# Variants of a minibinder against FlgC

The target is the flagellar basal-body rod protein FlgC from Gammaproteobacteria.

Target sequence: MSLNQIFSIAGSSATAQTIRLNAVASNLANAGSAGSTPEEAYQALKPVFTVFQDNPGPAGPLSNASVQVKVSDIQRITATNEQRQYEPDHPNADEDGYVFYPKVNLVSEMADMMSASRSYQTSIEIMTTAKKMQQRLLTLGQ

Starting binder, the initial reference: SFKPFDMAGLRERFEELMKDPVVRRIFEKYKRRLRNVIDAVRKGKLTDPNEINRRLYFVYRDLKRELKAQGLSISDVVALFLYIVEEVLA

Here is the predicted structure of the unmutated complex.
Amino acid sequence: MSLNQIFSIAGSSATAQTIRLNAVASNLANAGSAGSTPEEAYQALKPVFTVFQDNPGPAGPLSNASVQVKVSDIQRITATNEQRQYEPDHPNADEDGYVFYPKVNLVSEMADMMSASRSYQTSIEIMTTAKKMQQRLLTLGQ
Amino acid sequence: SFKPFDMAGLRERFEELMKDPVVRRIFEKYKRRLRNVIDAVRKGKLTDPNEINRRLYFVYRDLKRELKAQGLSISDVVALFLYIVEEVLA
Repeated sequence: MSLNQIFSIAGSSATAQTIRLNAVASNLANAGSAGSTPEEAYQALKPVFTVFQDNPGPAGPLSNASVQVKVSDIQRITATNEQRQYEPDHPNADEDGYVFYPKVNLVSEMADMMSASRSYQTSIEIMTTAKKMQQRLLTLGQ
Repeated sequence: SFKPFDMAGLRERFEELMKDPVVRRIFEKYKRRLRNVIDAVRKGKLTDPNEINRRLYFVYRDLKRELKAQGLSISDVVALFLYIVEEVLA
């Protein structure tokens, strides 16, 4: 595996983790954005990740030689009756006094937040190290 | 509805926000509150997933309320919460 391949894999991972963290940030920012119906409440973002191999080895796909993770879709999750709360004084309360909160699970969001942050930092460190090694090799070849 | 974070500038923005001693005091308060919930989960004292989620949401909701009262944007609230989570779960 070349230094350029290492840099590309780490960059792809950093991009995926940025998208993941921004989805978490949007969900947290809008966690209180209740609506009069489940459909009017903020729809939580759920990135869908795809693992693919951009340089298959001699054994074929899934050889682990060059595996990348990319965001293939961002799903919107609609609230349900499980997110209903009795708040008759709320500006968005329905005729019966109920509001519907976004389907945002704090345990899941915190787990995703931590995973994305750690993976992003690791990817940046790998990219930085690979760039420094490449620059040192170029200097030696002069 | 949501503006993407600049991940490269996020650390710098956090450090800027923490220059305000009131913001620092709120940060440490809610770091402690979050740690208490997480410790209860780790010790097996809090096991119901719905109750765990409810307690975590109240930590976030109360943090948001206090920071908004200081004039911080919702983006700043989320940035501070990210760093609280990172420090508690580290």

All structures and changes in binding come from a model's prediction of each variant's interface, and none is measured.

## 1. Y57F and L82Y

Together, Y57F and L82Y are predicted to be tolerated, and the reference stays. In binder helix 3, Phe57 keeps the contact with target Leu106 and adds Ala31. In helix 4, Leu82 rests on target Met113, while Tyr82 also reaches Met114 and hydrogen-bonds to Ser117. Losses nearby may offset this: binder Glu86 gives up its bond to Ser117, and binder Leu89 leaves Met114.

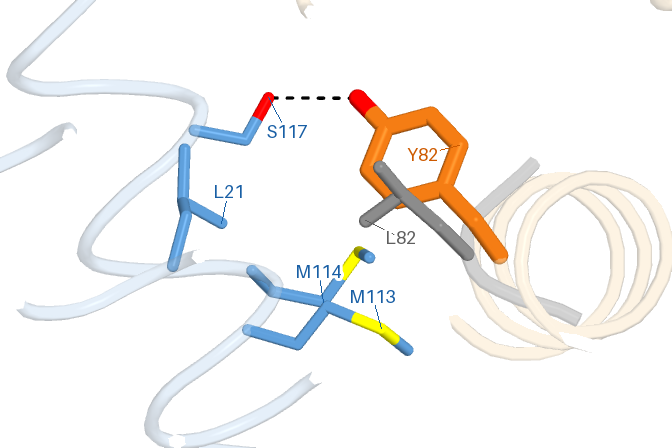
L82Y, with the old side chain in gray, the new one in orange, and target Leu21, Met113, Met114 and Ser117 in blue. These views use one predicted model apiece and draw its polar contacts as dashes; the text goes by what most predictions agree on, which may be fewer bonds.

## 2. E86D

E86D ranks level with the reference and is not kept. The shorter acid in helix 4 stays against target Met114 and trades a hydrogen bond to Ser117 for a salt bridge with Arg118. Binder Leu89 loses its contact with Met114, and the exchanges seem to cancel.

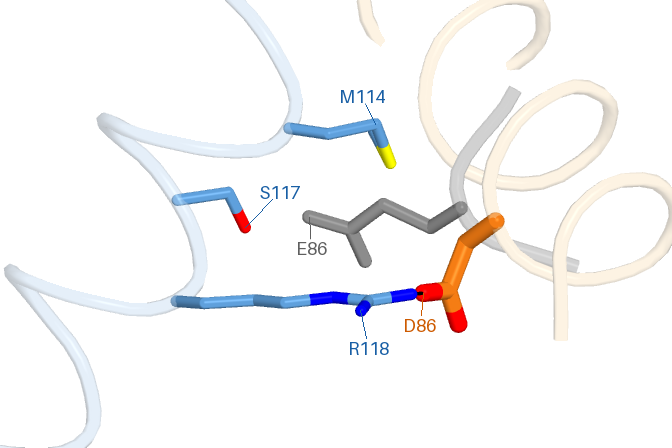
E86D beside target Met114, Ser117 and Arg118.

## 3. F81W and E86D

Pairing F81W with E86D is predicted to be harmless, leaving the reference unchanged. Phe81, in helix 4, touches target Leu28, Leu106, Met110 and Met113, whereas Trp81 keeps only the methionines. Binder Asp86 again swaps target Ser117 for Arg118. The broad indole against two flexible methionines may make up for the lost leucine contacts.

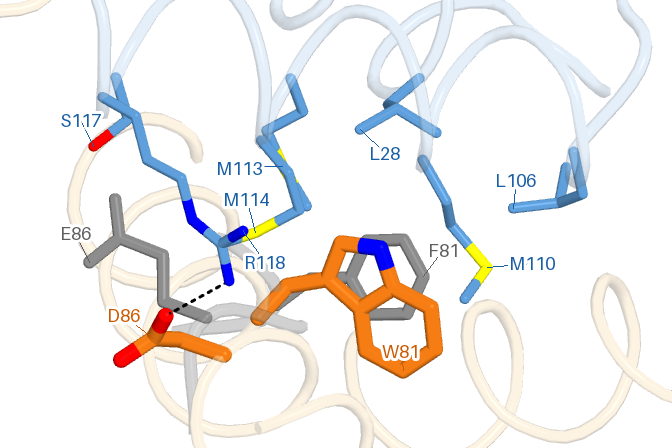
F81W and E86D with target Leu28, Leu106, Met110, Met113, Met114, Ser117 and Arg118.

## 4. V85D

V85D ranks lower and is dropped. Val85, in helix 4, lies against target Met110 and Met113, but Asp85 retains only Met110. Among other rearrangements, binder Phe81 loses Met110 while binder Ile38 gains it. The likely cost is stripping water from a carboxylate next to nonpolar side chains that offer no partner for its charge.

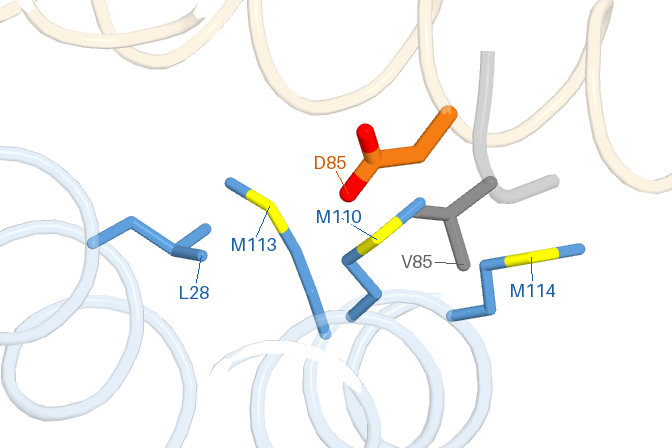
V85D among target Leu28, Met110, Met113 and Met114.

## 5. F5L

F5L is predicted to be advantageous, and this variant becomes the reference. In the binder's N-terminal loop, both residues touch target Ala25 and make a backbone hydrogen bond to Asn22. The unchanged contacts do not explain the gain, though leucine may fit more easily against the target helix.

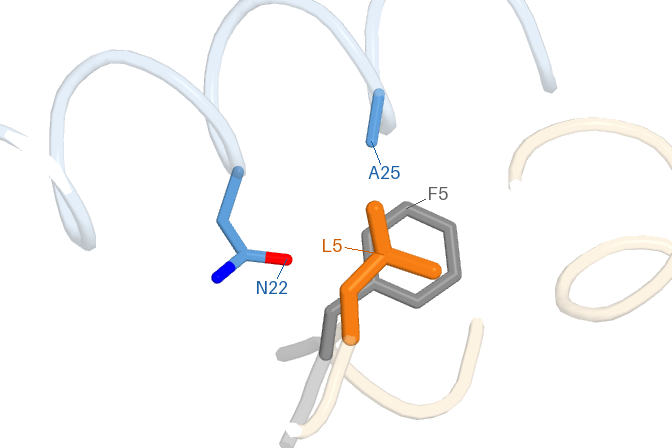
F5L next to target Asn22 and Ala25.

## 6. S1D

With S1D the ranking hardly moves, so the reference stands. Ser1, at the tip of the same loop, only grazes target Ser26 and Asn30, and Asp1 has no lasting contact. This position probably contributes little either way.

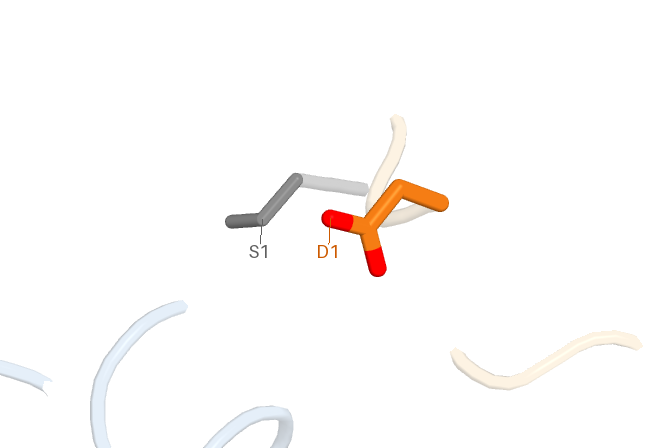
S1D, with the old binder laid onto the new pose and no target residue near enough to draw.

## 7. V78I

V78I ranks higher and is carried forward alongside F5L. Val78, in helix 4, meets target Ala25 and Leu28, and isoleucine extends this to Ala29. Elsewhere, binder Leu82 gains target Ser117, and binder Lys64 loses a hydrogen bond to the Ala29 backbone. The extra carbon plausibly fills space over the small alanines while preserving a branched, nonpolar shape.

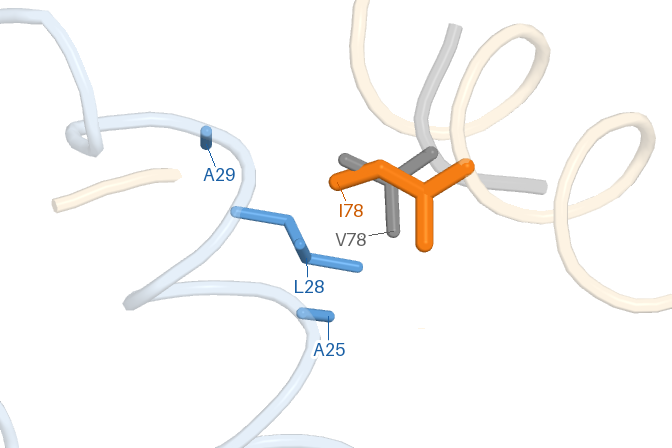
V78I facing target Ala25, Leu28 and Ala29.

## 8. L34Y

L34Y is predicted to be severely damaging and is discarded. Leu34, in helix 2, sits against target Met110, which Tyr34 hardly reaches. Binder Leu56 also loses target Val107 and Met110, and binder Met7 loses target Thr18. These wider losses suggest that the bulky ring disturbs how the binder's helices present neighbouring side chains.

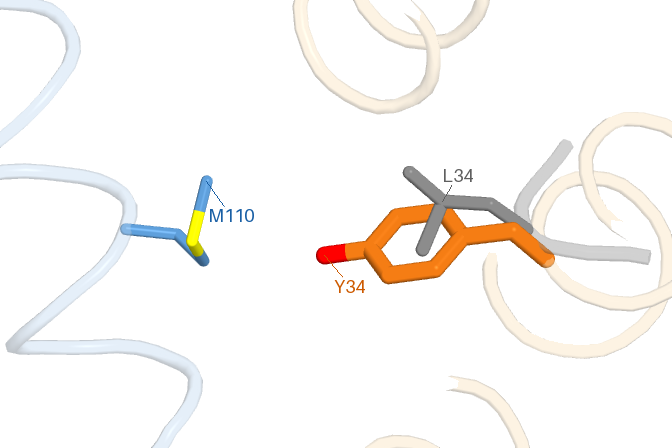
L34Y near target Met110.

## 9. F81Y

The F81Y variant ranks lower, so Phe81 stays. Tyrosine holds on to target Leu28 and Met113 but loses Leu106 and Met110. Since the larger tryptophan is tolerated in variant 3, size alone is an unlikely cause. More probably, the hydroxyl suits this nonpolar patch poorly and draws the ring away from Met110.

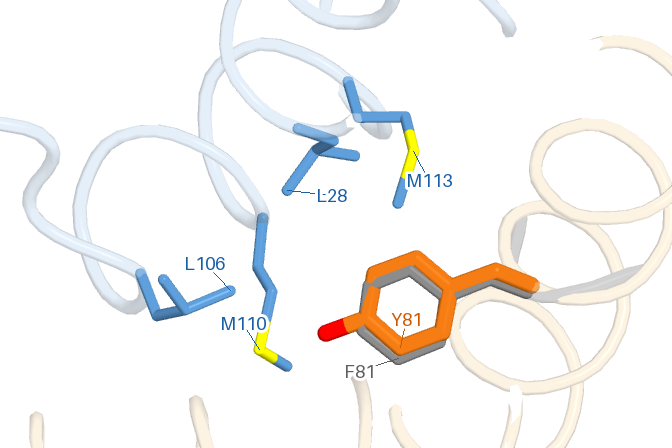
F81Y among target Leu28, Leu106, Met110 and Met113.

## 10. L34I and E86L

The combination of L34I and E86L is predicted to be helpful, and both edits enter the reference. Ile34 only brushes target Met110, where leucine makes full contact. Leu86 replaces the glutamate's hydrogen bond to target Ser117 with nonpolar packing against Met114. Meanwhile, binder Leu56 loses target Val107, and binder Val85 loses Met114. Extending the hydrophobic face of helix 4 may account for the gain, but neither edit is tested alone.

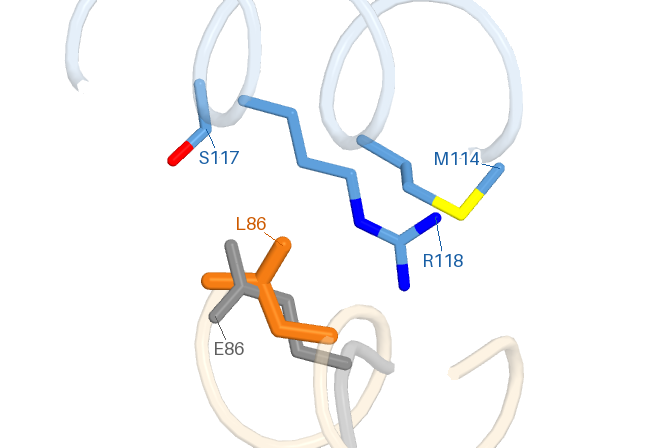
E86L beside target Met114, Ser117 and Arg118.

## 11. L86I

L86I is predicted to be tolerated, without displacing the reference. Leu86 lies against target Met114, while Ile86 only skims Met114 and Ser117. A snug fit at this position therefore seems unnecessary.

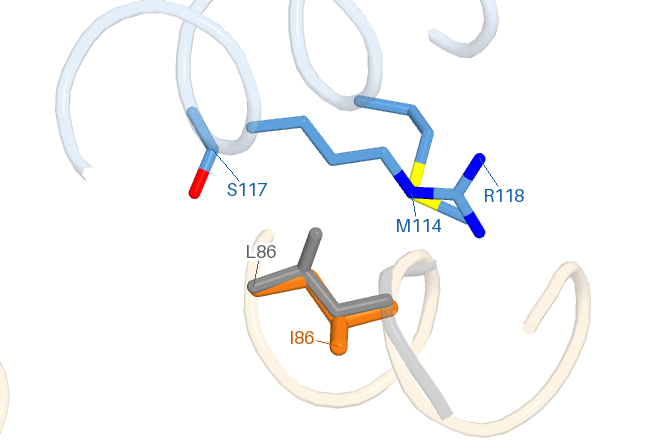
L86I with target Met114, Ser117 and Arg118.

## 12. Y60F

Y60F leaves the ranking about where it is and is not adopted. Tyr60, in helix 3, touches target Leu28 and Leu106 and hydrogen-bonds to the Leu28 backbone. Phe60 keeps only the packing against Leu28. Binder Ile78 also loses target Ala29, and binder Phe81 loses Leu106. The hydrogen bond appears dispensable, perhaps because it largely replaces one to water.

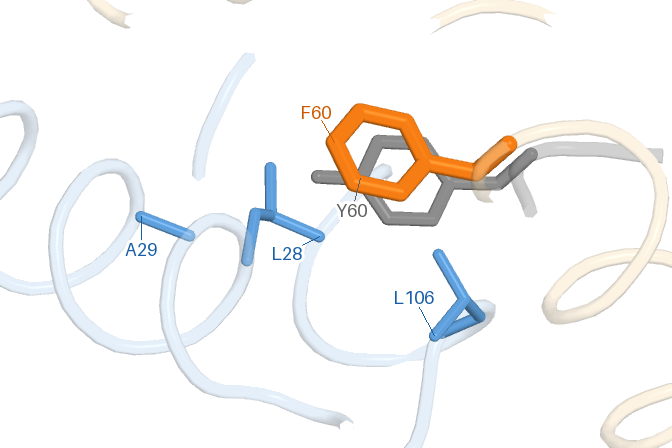
Y60F near target Leu28, Ala29 and Leu106.

## 13. I34V and I78K

The variant carrying I34V and I78K ranks far lower and is set aside. Binder position 34 stays in marginal contact with target Met110. Ile78 covers target Ala25, Leu28 and Ala29, but Lys78 is left with a faint touch on Ala29.

The pose shifts as well. Binder Leu5 loses target Asn22 and Ala25, and binder Phe2 leaves Ala29 and picks up target Val71, Ser72 and Asp73. A charge on a nonpolar patch is the likelier cause, although the two edits are not separated.

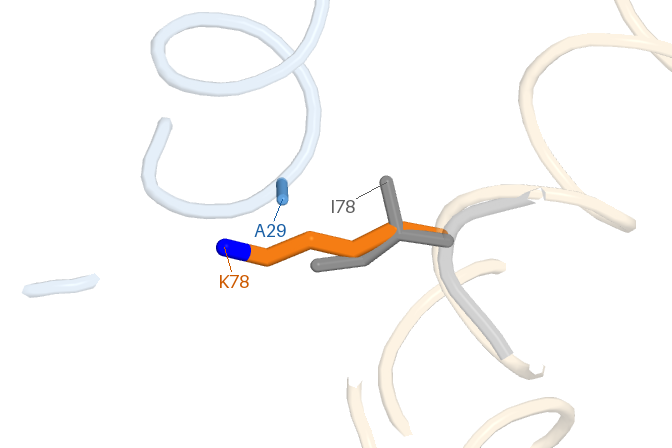
I78K near target Ala29, with the old binder laid onto the new pose.

## 14. P4Q and L86I

P4Q with L86I is predicted to be harmless, and neither is kept. In the binder's N-terminal loop, Gln4 settles against target Asn22, which proline scarcely meets. Ile86 here maintains the leucine's contact with target Met114. The added loop contact brings no evident benefit.

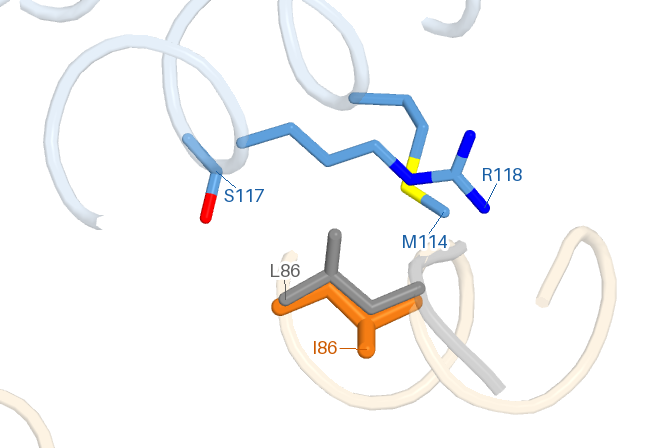
L86I alongside target Met114, Ser117 and Arg118.

## 15. L82W

L82W is predicted to be very harmful, and the reference holds. Leu82 contacts target Met113 and Ser117, while Trp82 keeps Met113 and exchanges Ser117 for Leu21. Binder Ile78 loses target Ala29, and binder Val85 gains target Met114. Tyrosine is tolerated here in variant 1, on an earlier background, so the trouble may be the wider indole nudging helix 4 out of place.

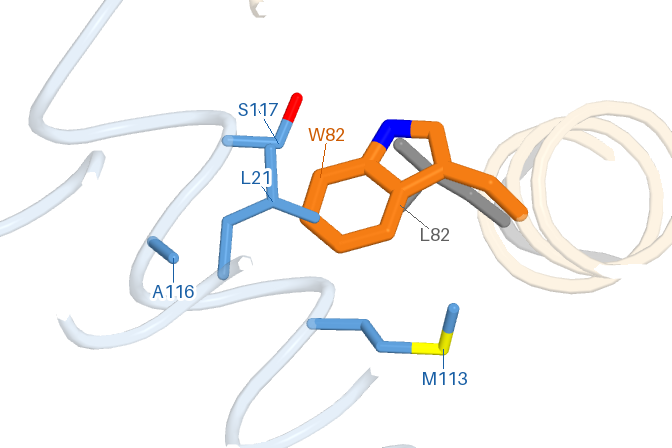
L82W among target Leu21, Met113, Ala116 and Ser117.

## 16. P4G and L89F

P4G and L89F together rank about even with the reference, which is retained. Like proline, Gly4 makes only glancing contact with target Asn22. At the end of helix 4, Phe89 preserves the contact with target Met114 and adds a backbone hydrogen bond to Arg118, while binder Val85 loses target Met113. Both edited sites appear permissive.

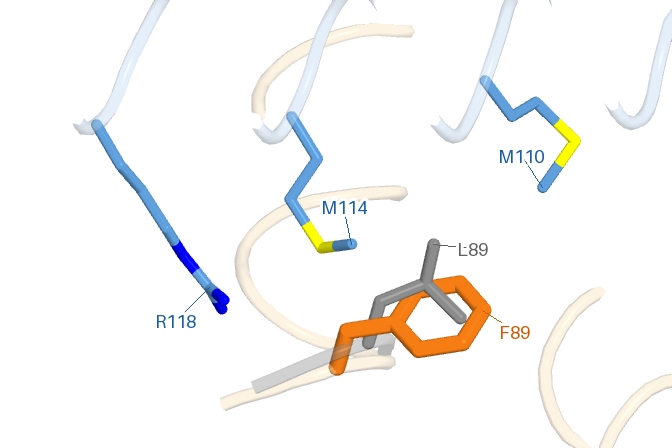
L89F beside target Met110, Met114 and Arg118.

## 17. L82A

L82A ranks much lower, so Leu82 remains. Alanine still touches target Met113 but no longer reaches Ser117. Its lone methyl group probably leaves a gap in the interface that leucine fills.

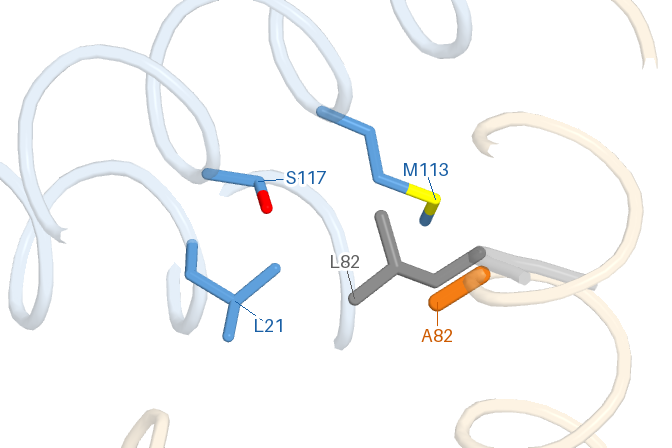
L82A facing target Leu21, Met113 and Ser117.

## The resulting design

The best design carries F5L, L34I, V78I and E86L. It ranks far higher than the start, and its interface is predicted with confidence.

Final sequence: SFKPLDMAGLRERFEELMKDPVVRRIFEKYKRRIRNVIDAVRKGKLTDPNEINRRLYFVYRDLKRELKAQGLSISDVIALFLYIVLEVLA

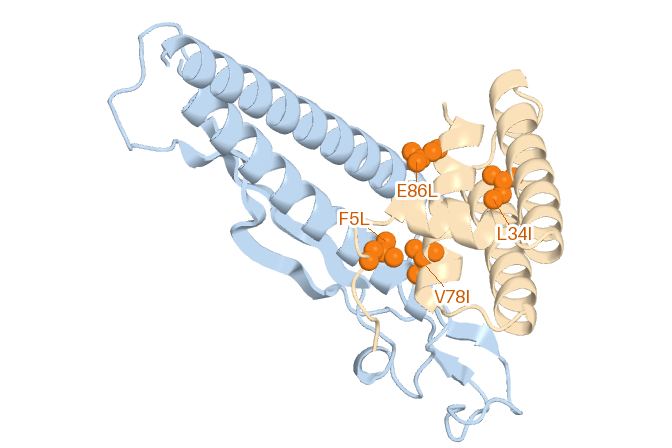
The whole final complex, with the target in pale blue, the binder in pale orange, and side chains that differ from the start as orange spheres.

## What FlgC wants from a binder

The predictions favor a continuous nonpolar face on binder helix 4, with side chains sized to the target surface. Isoleucine suits position 78, over target Ala25, Leu28 and Ala29. Phenylalanine at 81 spans target Leu28, Leu106, Met110 and Met113. Position 82 favors a substantial but not overly wide residue, such as leucine, against target Met113 and Ser117. Valine suits position 85, on target Met110 and Met113. Leucine or isoleucine serves at 86, near target Met114, though the gain over glutamate is seen only together with L34I.

Around this face, the predictions favor leucine over phenylalanine at binder position 5 and an aliphatic residue at 34. Binder Phe2, Met7, Asn53, Leu56 and Ile74 also contact the target, but their preferences are untested. Binder positions 1, 4 and 89 accept the substitutions tried, and the hydroxyls of Tyr57 and Tyr60 appear optional.

The edits to avoid are those that bring a charge to position 85, and probably to 78, a hydroxyl to the ring at 81, a bulky ring to 34, or either extreme of size to 82. New hydrogen bonds and salt bridges to target Ser117 and Arg118 bring no net predicted gain in these variants, so well-fitted nonpolar packing looks like the more productive route.